# Swap by swap: a minibinder for adenosylmethionine decarboxylase

The target is adenosylmethionine decarboxylase from a Nanoarchaeota archaeon.

Target sequence: MKVSKIDGQGNHLLLECYDGNFDSLNDENLIKNFLEILPSKLKLNKISEAQVVGYNKEELESGISGMIMMAESHISIHTYPKKNFAVADVFSCKEFNVEECLRILKNRFGFKKINKKLIVREYERD

Starting binder sequence: NLLATLKAIFKGLKKAYRIAKAALRAVKEAIANGMDTPFMRQLKAAIEKTMSTLLTAMFQTIDQKYDVRKAMGGDGPSEEDSMAD

Predicted starting complex, target first:
């Protein structure tokens, strides 16, 4: 019996974002807005509001974590404003425009350099 | 010329956002210092909604500038338009 081709695939974009702006990376409202808007720019359908949590153990360790869930997808970001750094994940069963994602991140947070890794998971199903 | 207009609009929105952010900080500080009233909570929410609207407008302006540069045959994003400035 022939194995059917996978109807979709898991695309996991892993991002390390360098040399961003402290004020933007430390702005909960900017991060929440970013998470609320990015799905539509990538043609993904959100199913929840963005959840954004700031923490402040010390100024050097303070940061913001945010996430938004979509049908079979998610976007997350963790900022380290004092280090001008963030890590971000975009996972979706649908293809999405990686370069558009990078453009938005650079425009929103001022990152000068973004290292990316795209992991494609293909599911084998009968 | 269209790019110059979009740049001016973005700069104005960014200034408005910066003002709203300072107002939010002041309201948050007042609430933390004992002025946690329904009025202050409503003011905080109104400022946050304004900030969200400004961010959305700023983001749309960036997209319009990007589209204009691309239509003019640009080599991709060579000028950084950032919320961080």
């Amino acid at each position: 019996m022939k194995v059917s081709k996978i109807d979709g695939q898991g695309n996991h974009l892993l991002l390390e974002c360098y040399d961003g702006n402290f004020d933007s990376l430390n702005d909960e409202n900017l991060i929440k807005n970013f998470l609320e808007i990015l799905p539509s720019k990538l043609k993904l359908n959100k199913i929840s509001e963005a959840q954004v949590v700031g923490y402040n153990k010390e100024e050097l360790e303070s940061g913001i974590s945010g996430m938004i869930m979509m049908a079979e997808s998610h976007i997350s970001i963790h900022t380290y404003p004092k280090k001008n750094f963030a890590v971000a994940d975009v996972f979706s069963c649908k293809e999405f425009n990686v370069e558009e994602c990078l453009r938005i991140l650079k425009n929103r947070f001022g990152f000068k350099k973004i290292n990316k890794k795209l992991i494609v998971r293909e599911y084998e199903r009968d | 010329n269209l790019l110059a207009t979009l740049k001016a609009i973005f700069k104005g929105l960014k200034k408005a956002y910066r003002i709203a952010k300072a107002a939010l900080r002041a309201v948050k500080e007042a609430i933390a210092n004992g002025m946690d009233t329904p009025f202050m909570r409503q003011l905080k929410a109104a400022i946050e909604k304004t900030m969200s609207t400004l961010l959305t407008a700023m983001f749309q302006t960036i997209d319009q500038k990007y589209d204009v540069r691309k239509a003019m045959g640009g080599d991709g994003p060579s000028e950084e338009d950032s919320m961080a400035d």

All structures and binding outcomes here are computational estimates, and none has been measured.

## Y17F and M51I

Together, Y17F and M51I sharply reduce predicted binding. In the starting binder, Y17 on helix 1 hydrogen-bonds to target D27, and M51 on helix 2 rests against target N29. Phenylalanine lacks tyrosine's hydroxyl, and isoleucine is shorter and less flexible than methionine. Either change could matter, but the variant cannot be placed reliably on the target.

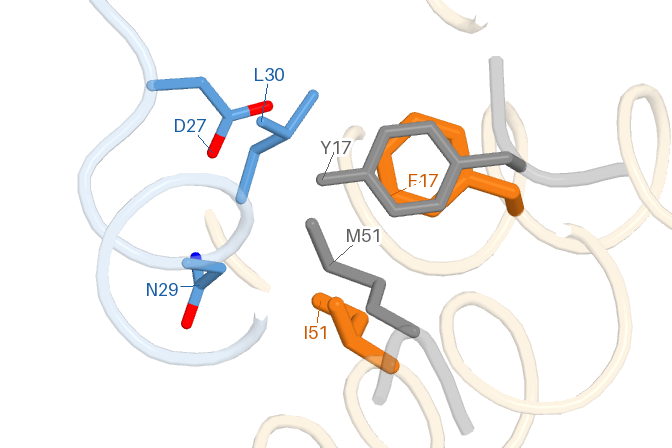
Y17F and M51I near target D27, N29 and L30, with old side chains gray, new ones orange and target residues blue. Dashes in these pictures mark polar contacts in a single prediction; the text goes by what most predictions agree on, which may be fewer bonds.

## S52N and M83F

With S52N and M83F, predicted binding improves, and both swaps are carried forward. On helix 2, position 52 keeps its backbone hydrogen bond to target N33, and the longer asparagine adds one through its side chain. In the binder's terminal loop, F83 retains methionine's backbone bond to target N107 and packing against target R108, but gives up target L30. The added bond is a plausible source of the gain, though neither swap is tested alone.

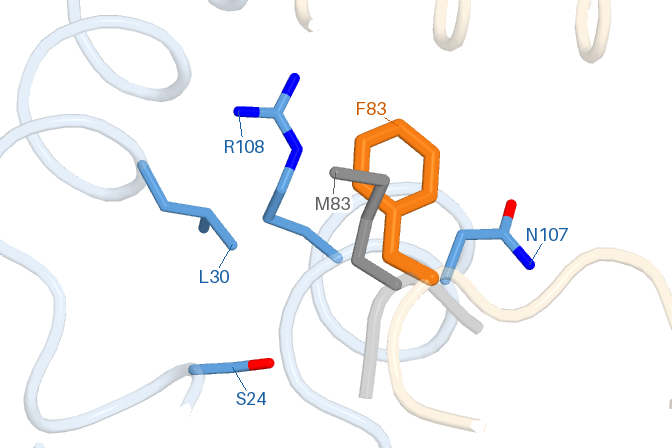
M83F beside target S24, L30, N107 and R108.

## M51N

M51N scores below the best design so far. Methionine packs against target N29, whereas the shorter, polar asparagine hardly reaches it. Binder L55 picks up contact with N29, apparently without making up for the loss.

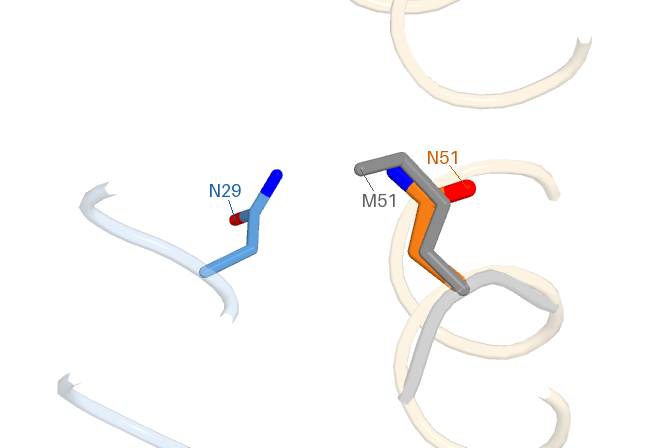
M51N next to target N29.

## D81L and S82N

The loop swaps D81L and S82N are expected to hurt binding badly. Beforehand, D81 only grazes target N107, and S82 lightly touches target K106, N107 and G110. The variant yields no dependable complex, and such faint contacts do not explain so large a drop.

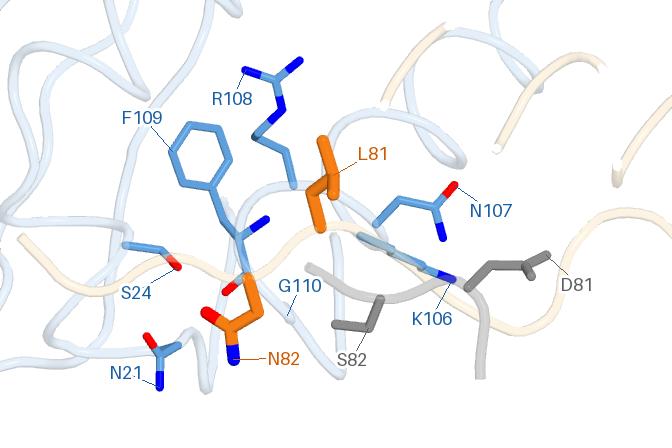
D81L and S82N, overlaid on the earlier design's pose, near target K106, N107, R108 and G110.

## Y17W, L55V, F59H and D63N

Predicted affinity is far lower with Y17W, L55V, F59H and D63N. In the best design so far, Y17 bonds to target D27, L55 lies against target L30 and N33, F59 meets target I37, and D63 forms a salt bridge with target K41. The swaps remove a hydroxyl, shorten a hydrophobic side chain, make a ring polar and erase a charge. With no reliable pose for the variant, the loss cannot be divided among them.

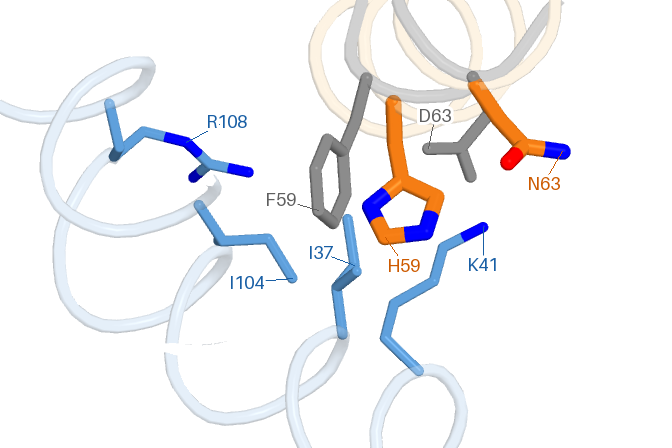
F59H and D63N, overlaid on the earlier design's pose, with target I37, K41, I104 and R108.

## L55D

On its own, L55D is predicted to destabilize the complex severely. Leucine on helix 2 sits against target L30 and N33, and with aspartate no convincing binding arrangement emerges. The likely reason is that a carboxylate must shed water to occupy this spot, and hydrophobic L30 offers it nothing in return.

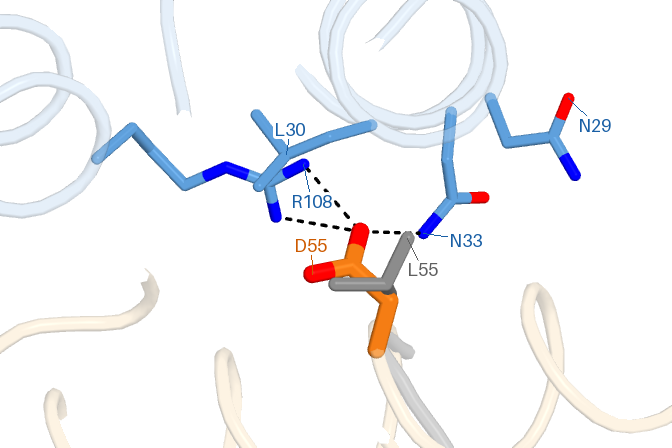
L55D among target N29, L30, N33 and R108.

## N52S and F83I

N52S with F83I lowers predicted affinity. Returning to serine removes the side-chain bond to target N33, while I83 keeps the backbone bond to target N107 and packing against target R108. Binder T56 also loses contact with target I37. Gains by binder K21 (with target D23 and D27) and S82 (with target N107) do not appear to compensate. The result fits a useful role for N52, although F83I may contribute.

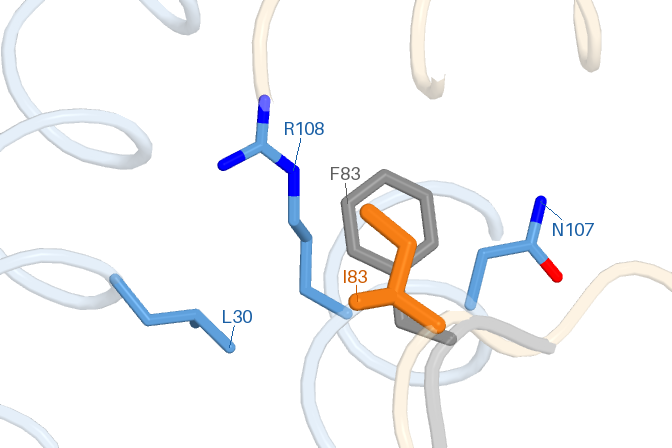
F83I beside target L30, N107 and R108.

## L24S, F59Y, D81S and A84I

The variant carrying L24S, F59Y, D81S and A84I scores far below the best design so far. Before the swaps, F59 packs against target I37 and A84 against target N21, while L24 and D81 just brush target N29 and N107, respectively. Extra bulk at 59 or 84 might crowd the interface, but the variant's placement is too uncertain to tell.

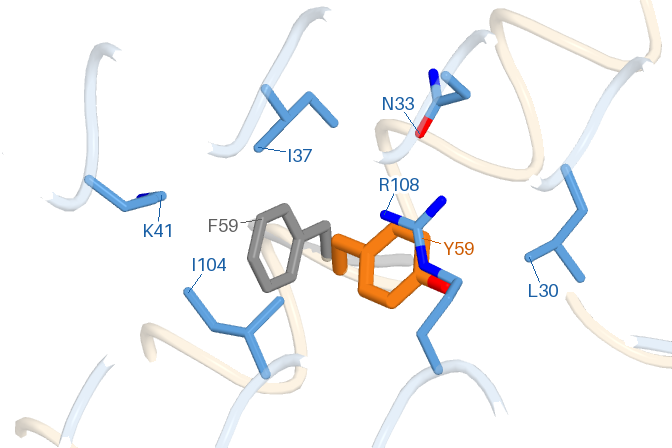
F59Y, overlaid on the earlier design's pose, near target I37, K41, I104 and R108.

## D81S and F83Y

Predicted binding falls steeply with D81S and F83Y, leaving no trustworthy pose. D81 has only a glancing contact with target N107, whereas F83 bonds to that residue's backbone and leans on target R108. Tyrosine's hydroxyl may fit poorly there, or D81 may help shape the binder's loop. This pair cannot separate the two ideas.

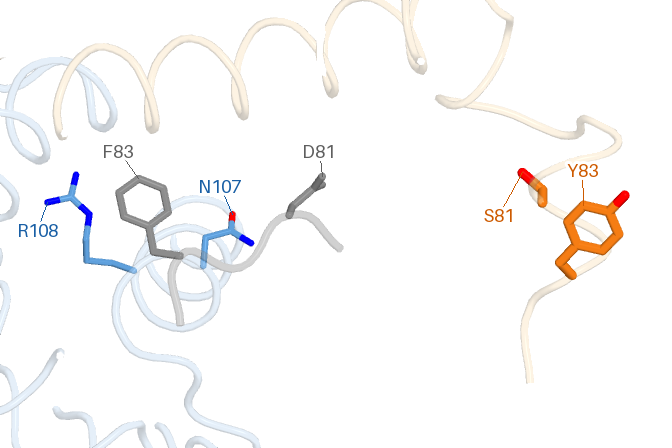
D81S and F83Y, overlaid on the earlier design's pose, by target N107 and R108.

## K21L, N52T, L55K and F59L

Combining K21L, N52T, L55K and F59L greatly reduces predicted binding. The swaps take away the charge that pairs with target D27 and the amide that bonds to target N33. They also put a charge where L55 meets target L30 and trim the side chain facing target I37. No clear complex is predicted, and although L55K recalls L55D, any of these changes could contribute.

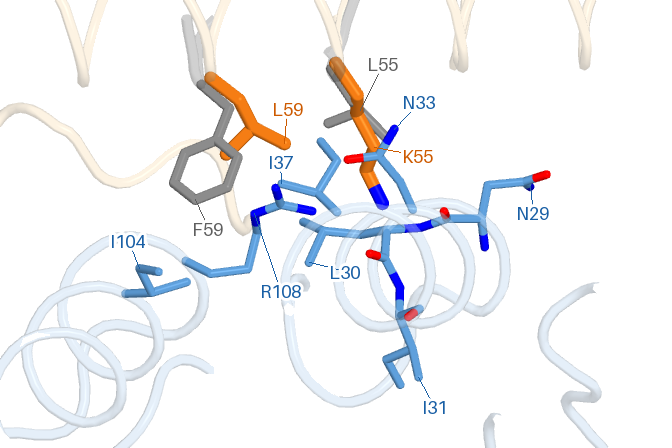
L55K and F59L, overlaid on the earlier design's pose, near target L30, N33 and I37.

## L24Q and E48K

L24Q and E48K together are expected to hurt binding. Both original residues, one on each helix, merely skim target N29. Q24 now hydrogen-bonds to it, K48 stays marginal, and binder L55 gains packing against it. Meanwhile, binder N52 loses its backbone bond to target N33, which suggests that a new bond can come at the expense of a neighboring one.

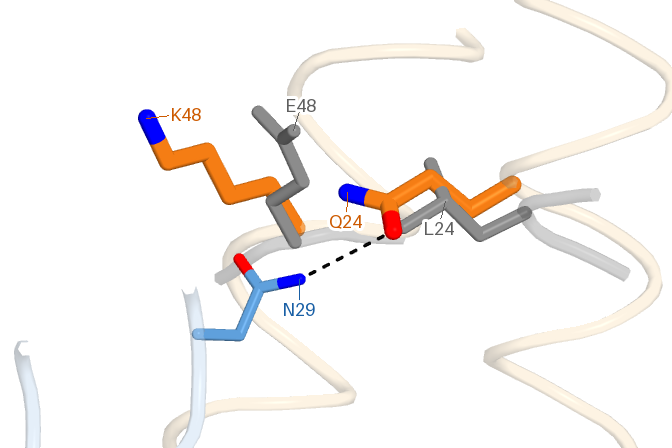
L24Q and E48K around target N29.

## I62L, S82F, F83Y and A84T

With I62L, S82F, F83Y and A84T, predicted affinity is much lower. I62 and S82 have only light contacts around target N107, while F83 and A84 pack against target R108 and N21, respectively. The variant has no reliable placement. Enlarging three consecutive loop residues may spoil their fit, and F83Y is again a suspect without being isolated.

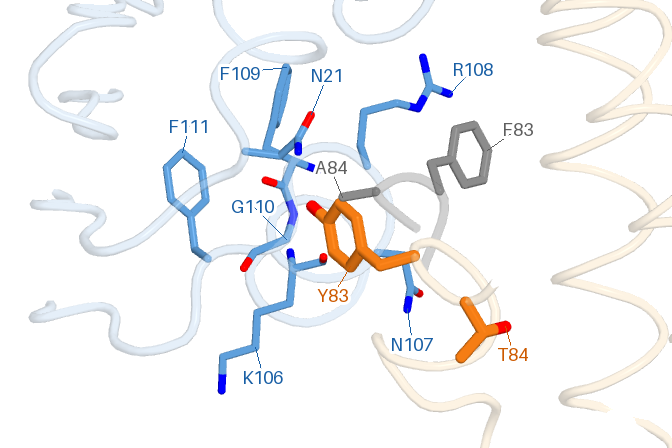
F83Y and A84T, overlaid on the earlier design's pose, near target N21, N107 and R108.

## Y17W

Y17W alone is enough to reduce predicted binding drastically. Tyrosine hydrogen-bonds to target D27, but tryptophan scarcely contacts it. The larger ring has a hydrogen-bond donor too, presumably out of position. Since the earlier variants with Y17F and Y17W also fare poorly, the tyrosine hydroxyl looks important.

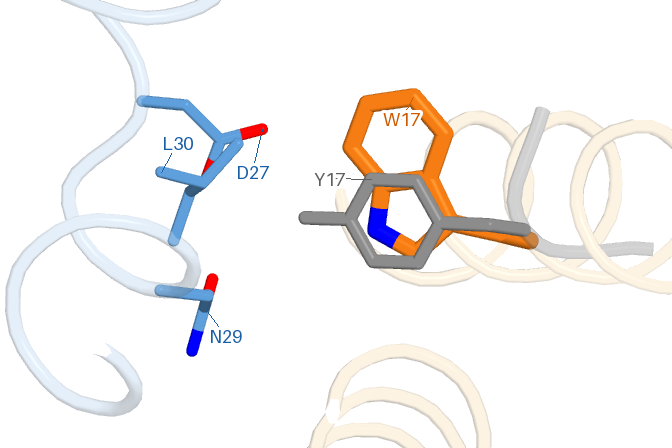
Y17W beside target D27, N29 and L30.

## P77E and S82N

P77E and S82N leave predicted binding essentially unchanged, and neither is kept. Both loop positions remain at the fringe, 77 near target R103 and 82 near target K106 and N107. Binder K21 gains contacts with target D23 and D27, with no net benefit. Because S82N is tolerated here, D81L becomes the likelier cause of the earlier loss with that pair.

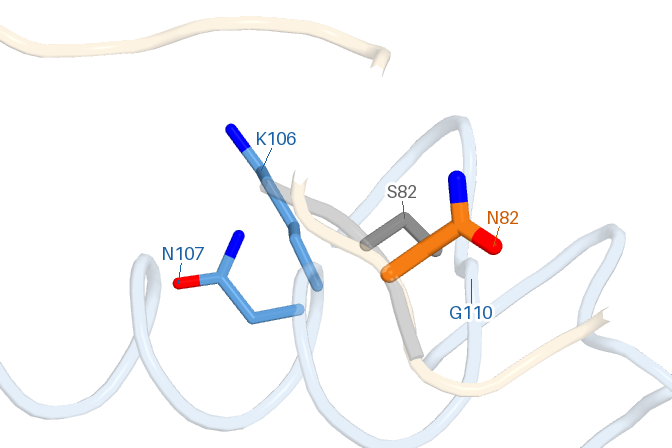
S82N near target K106, N107 and G110.

## E48H, M51S, L55N and S82L

E48H, M51S, L55N and S82L are predicted to destabilize the complex strongly. E48 and S82 are peripheral, but M51 and L55 cover target N29, L30 and N33. The variant gives no credible pose to inspect. Still, the single swaps M51N and L55D suggest that making these two positions polar accounts for much of the loss.

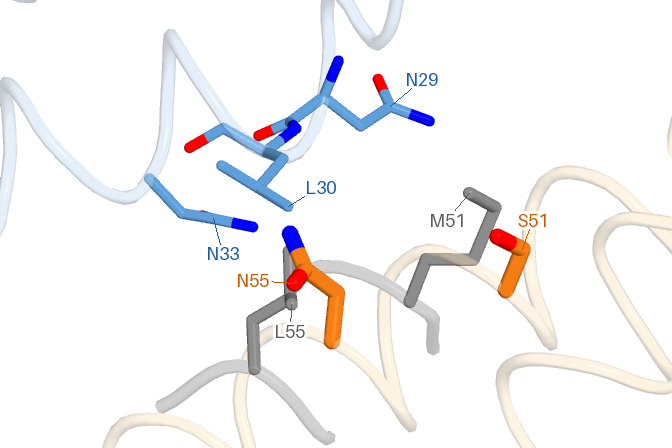
M51S and L55N facing target N29, L30 and N33.

## F59S

F59S raises predicted affinity and joins the best design so far. Phenylalanine on helix 2 packs against target I37, whereas serine hydrogen-bonds to target K41. Binder T56 loses its packing on I37, while binder K21 gains a bond to the backbone of target D23 and packing against target D27.

A small polar residue may let the helices settle more favorably than a bulky one does. Histidine, tyrosine and leucine at 59 appear only alongside other swaps, so their own effects remain unknown.

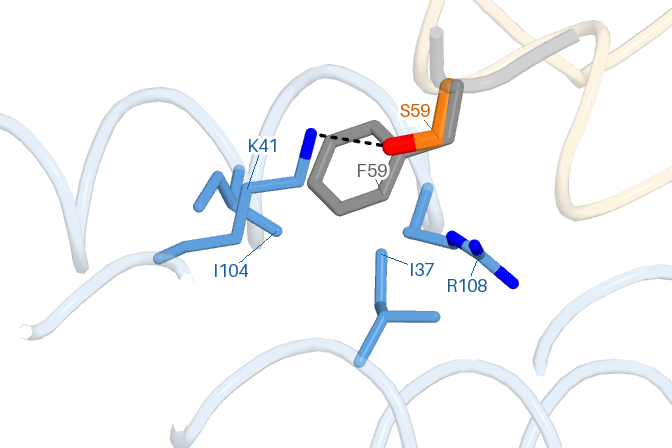
F59S among target I37, K41, I104 and R108.

## Q60N, I62L, D67E and P77L

Predicted binding improves with Q60N, I62L, D67E and P77L, and all four are kept. N60 hydrogen-bonds to target K41 and L77 packs against target R103, where their predecessors have no steady contact. L62 rests on target N107 as I62 does just before the swap, and position 67 has no lasting contact either way.

Binder S59 loses its bond to K41, so N60 may be taking over that role. The bonds from binder K21 to target D23 and from the backbone of binder D81 to target N107 also disappear. The new contacts plausibly outweigh these losses, but no single swap can be credited.

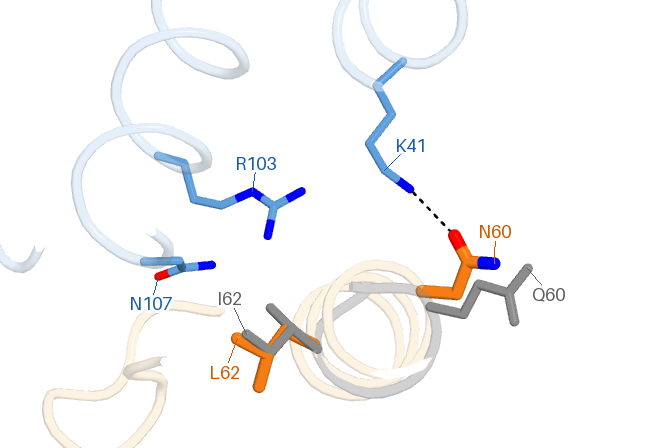
Q60N and I62L near target K41, R103 and N107.

## The final design

The best design overall carries S52N, F59S, Q60N, I62L, D67E, P77L and M83F. Its predicted binding is far better than that of the starting binder, and its interface is modelled with confidence.

Final binder sequence: NLLATLKAIFKGLKKAYRIAKAALRAVKEAIANGMDTPFMRQLKAAIEKTMNTLLTAMSNTLDQKYEVRKAMGGDGLSEEDSFAD

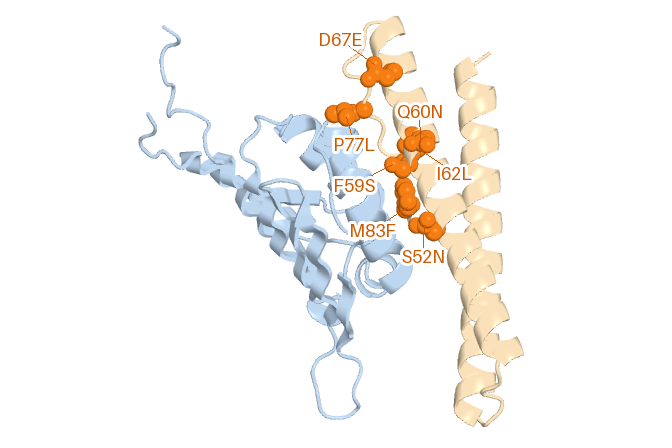
The whole final complex, with the target pale blue, the binder pale orange and side chains that differ from the start as orange spheres.

## What this target wants from a binder

On binder helix 1, the predictions favor tyrosine at 17 to hydrogen-bond with target D27, accompanied by a salt bridge from K21. On helix 2, they favor hydrophobic M51 and L55 against target N29, L30 and N33, with polar N52 and T56 bonding to N33. Farther along, they prefer serine to phenylalanine at 59. There, an amide at 60 and an acid at 63 engage target K41, and D63 also pairs with target R103 despite the nearby negative charge of target E100.

Binder Y66 and L77 pack against target R103, and L62 against target N107. In the loop, the favored design has F83 bonding backbone to backbone with N107 and leaning on target R108, with small A84 against target N21.

The clearest things to avoid, each seen in a single swap, are tryptophan at 17, a short polar residue at 51 and a negative charge at 55. Replacing D81 or putting tyrosine at 83 also accompanies large predicted losses, though that evidence comes only from combined swaps.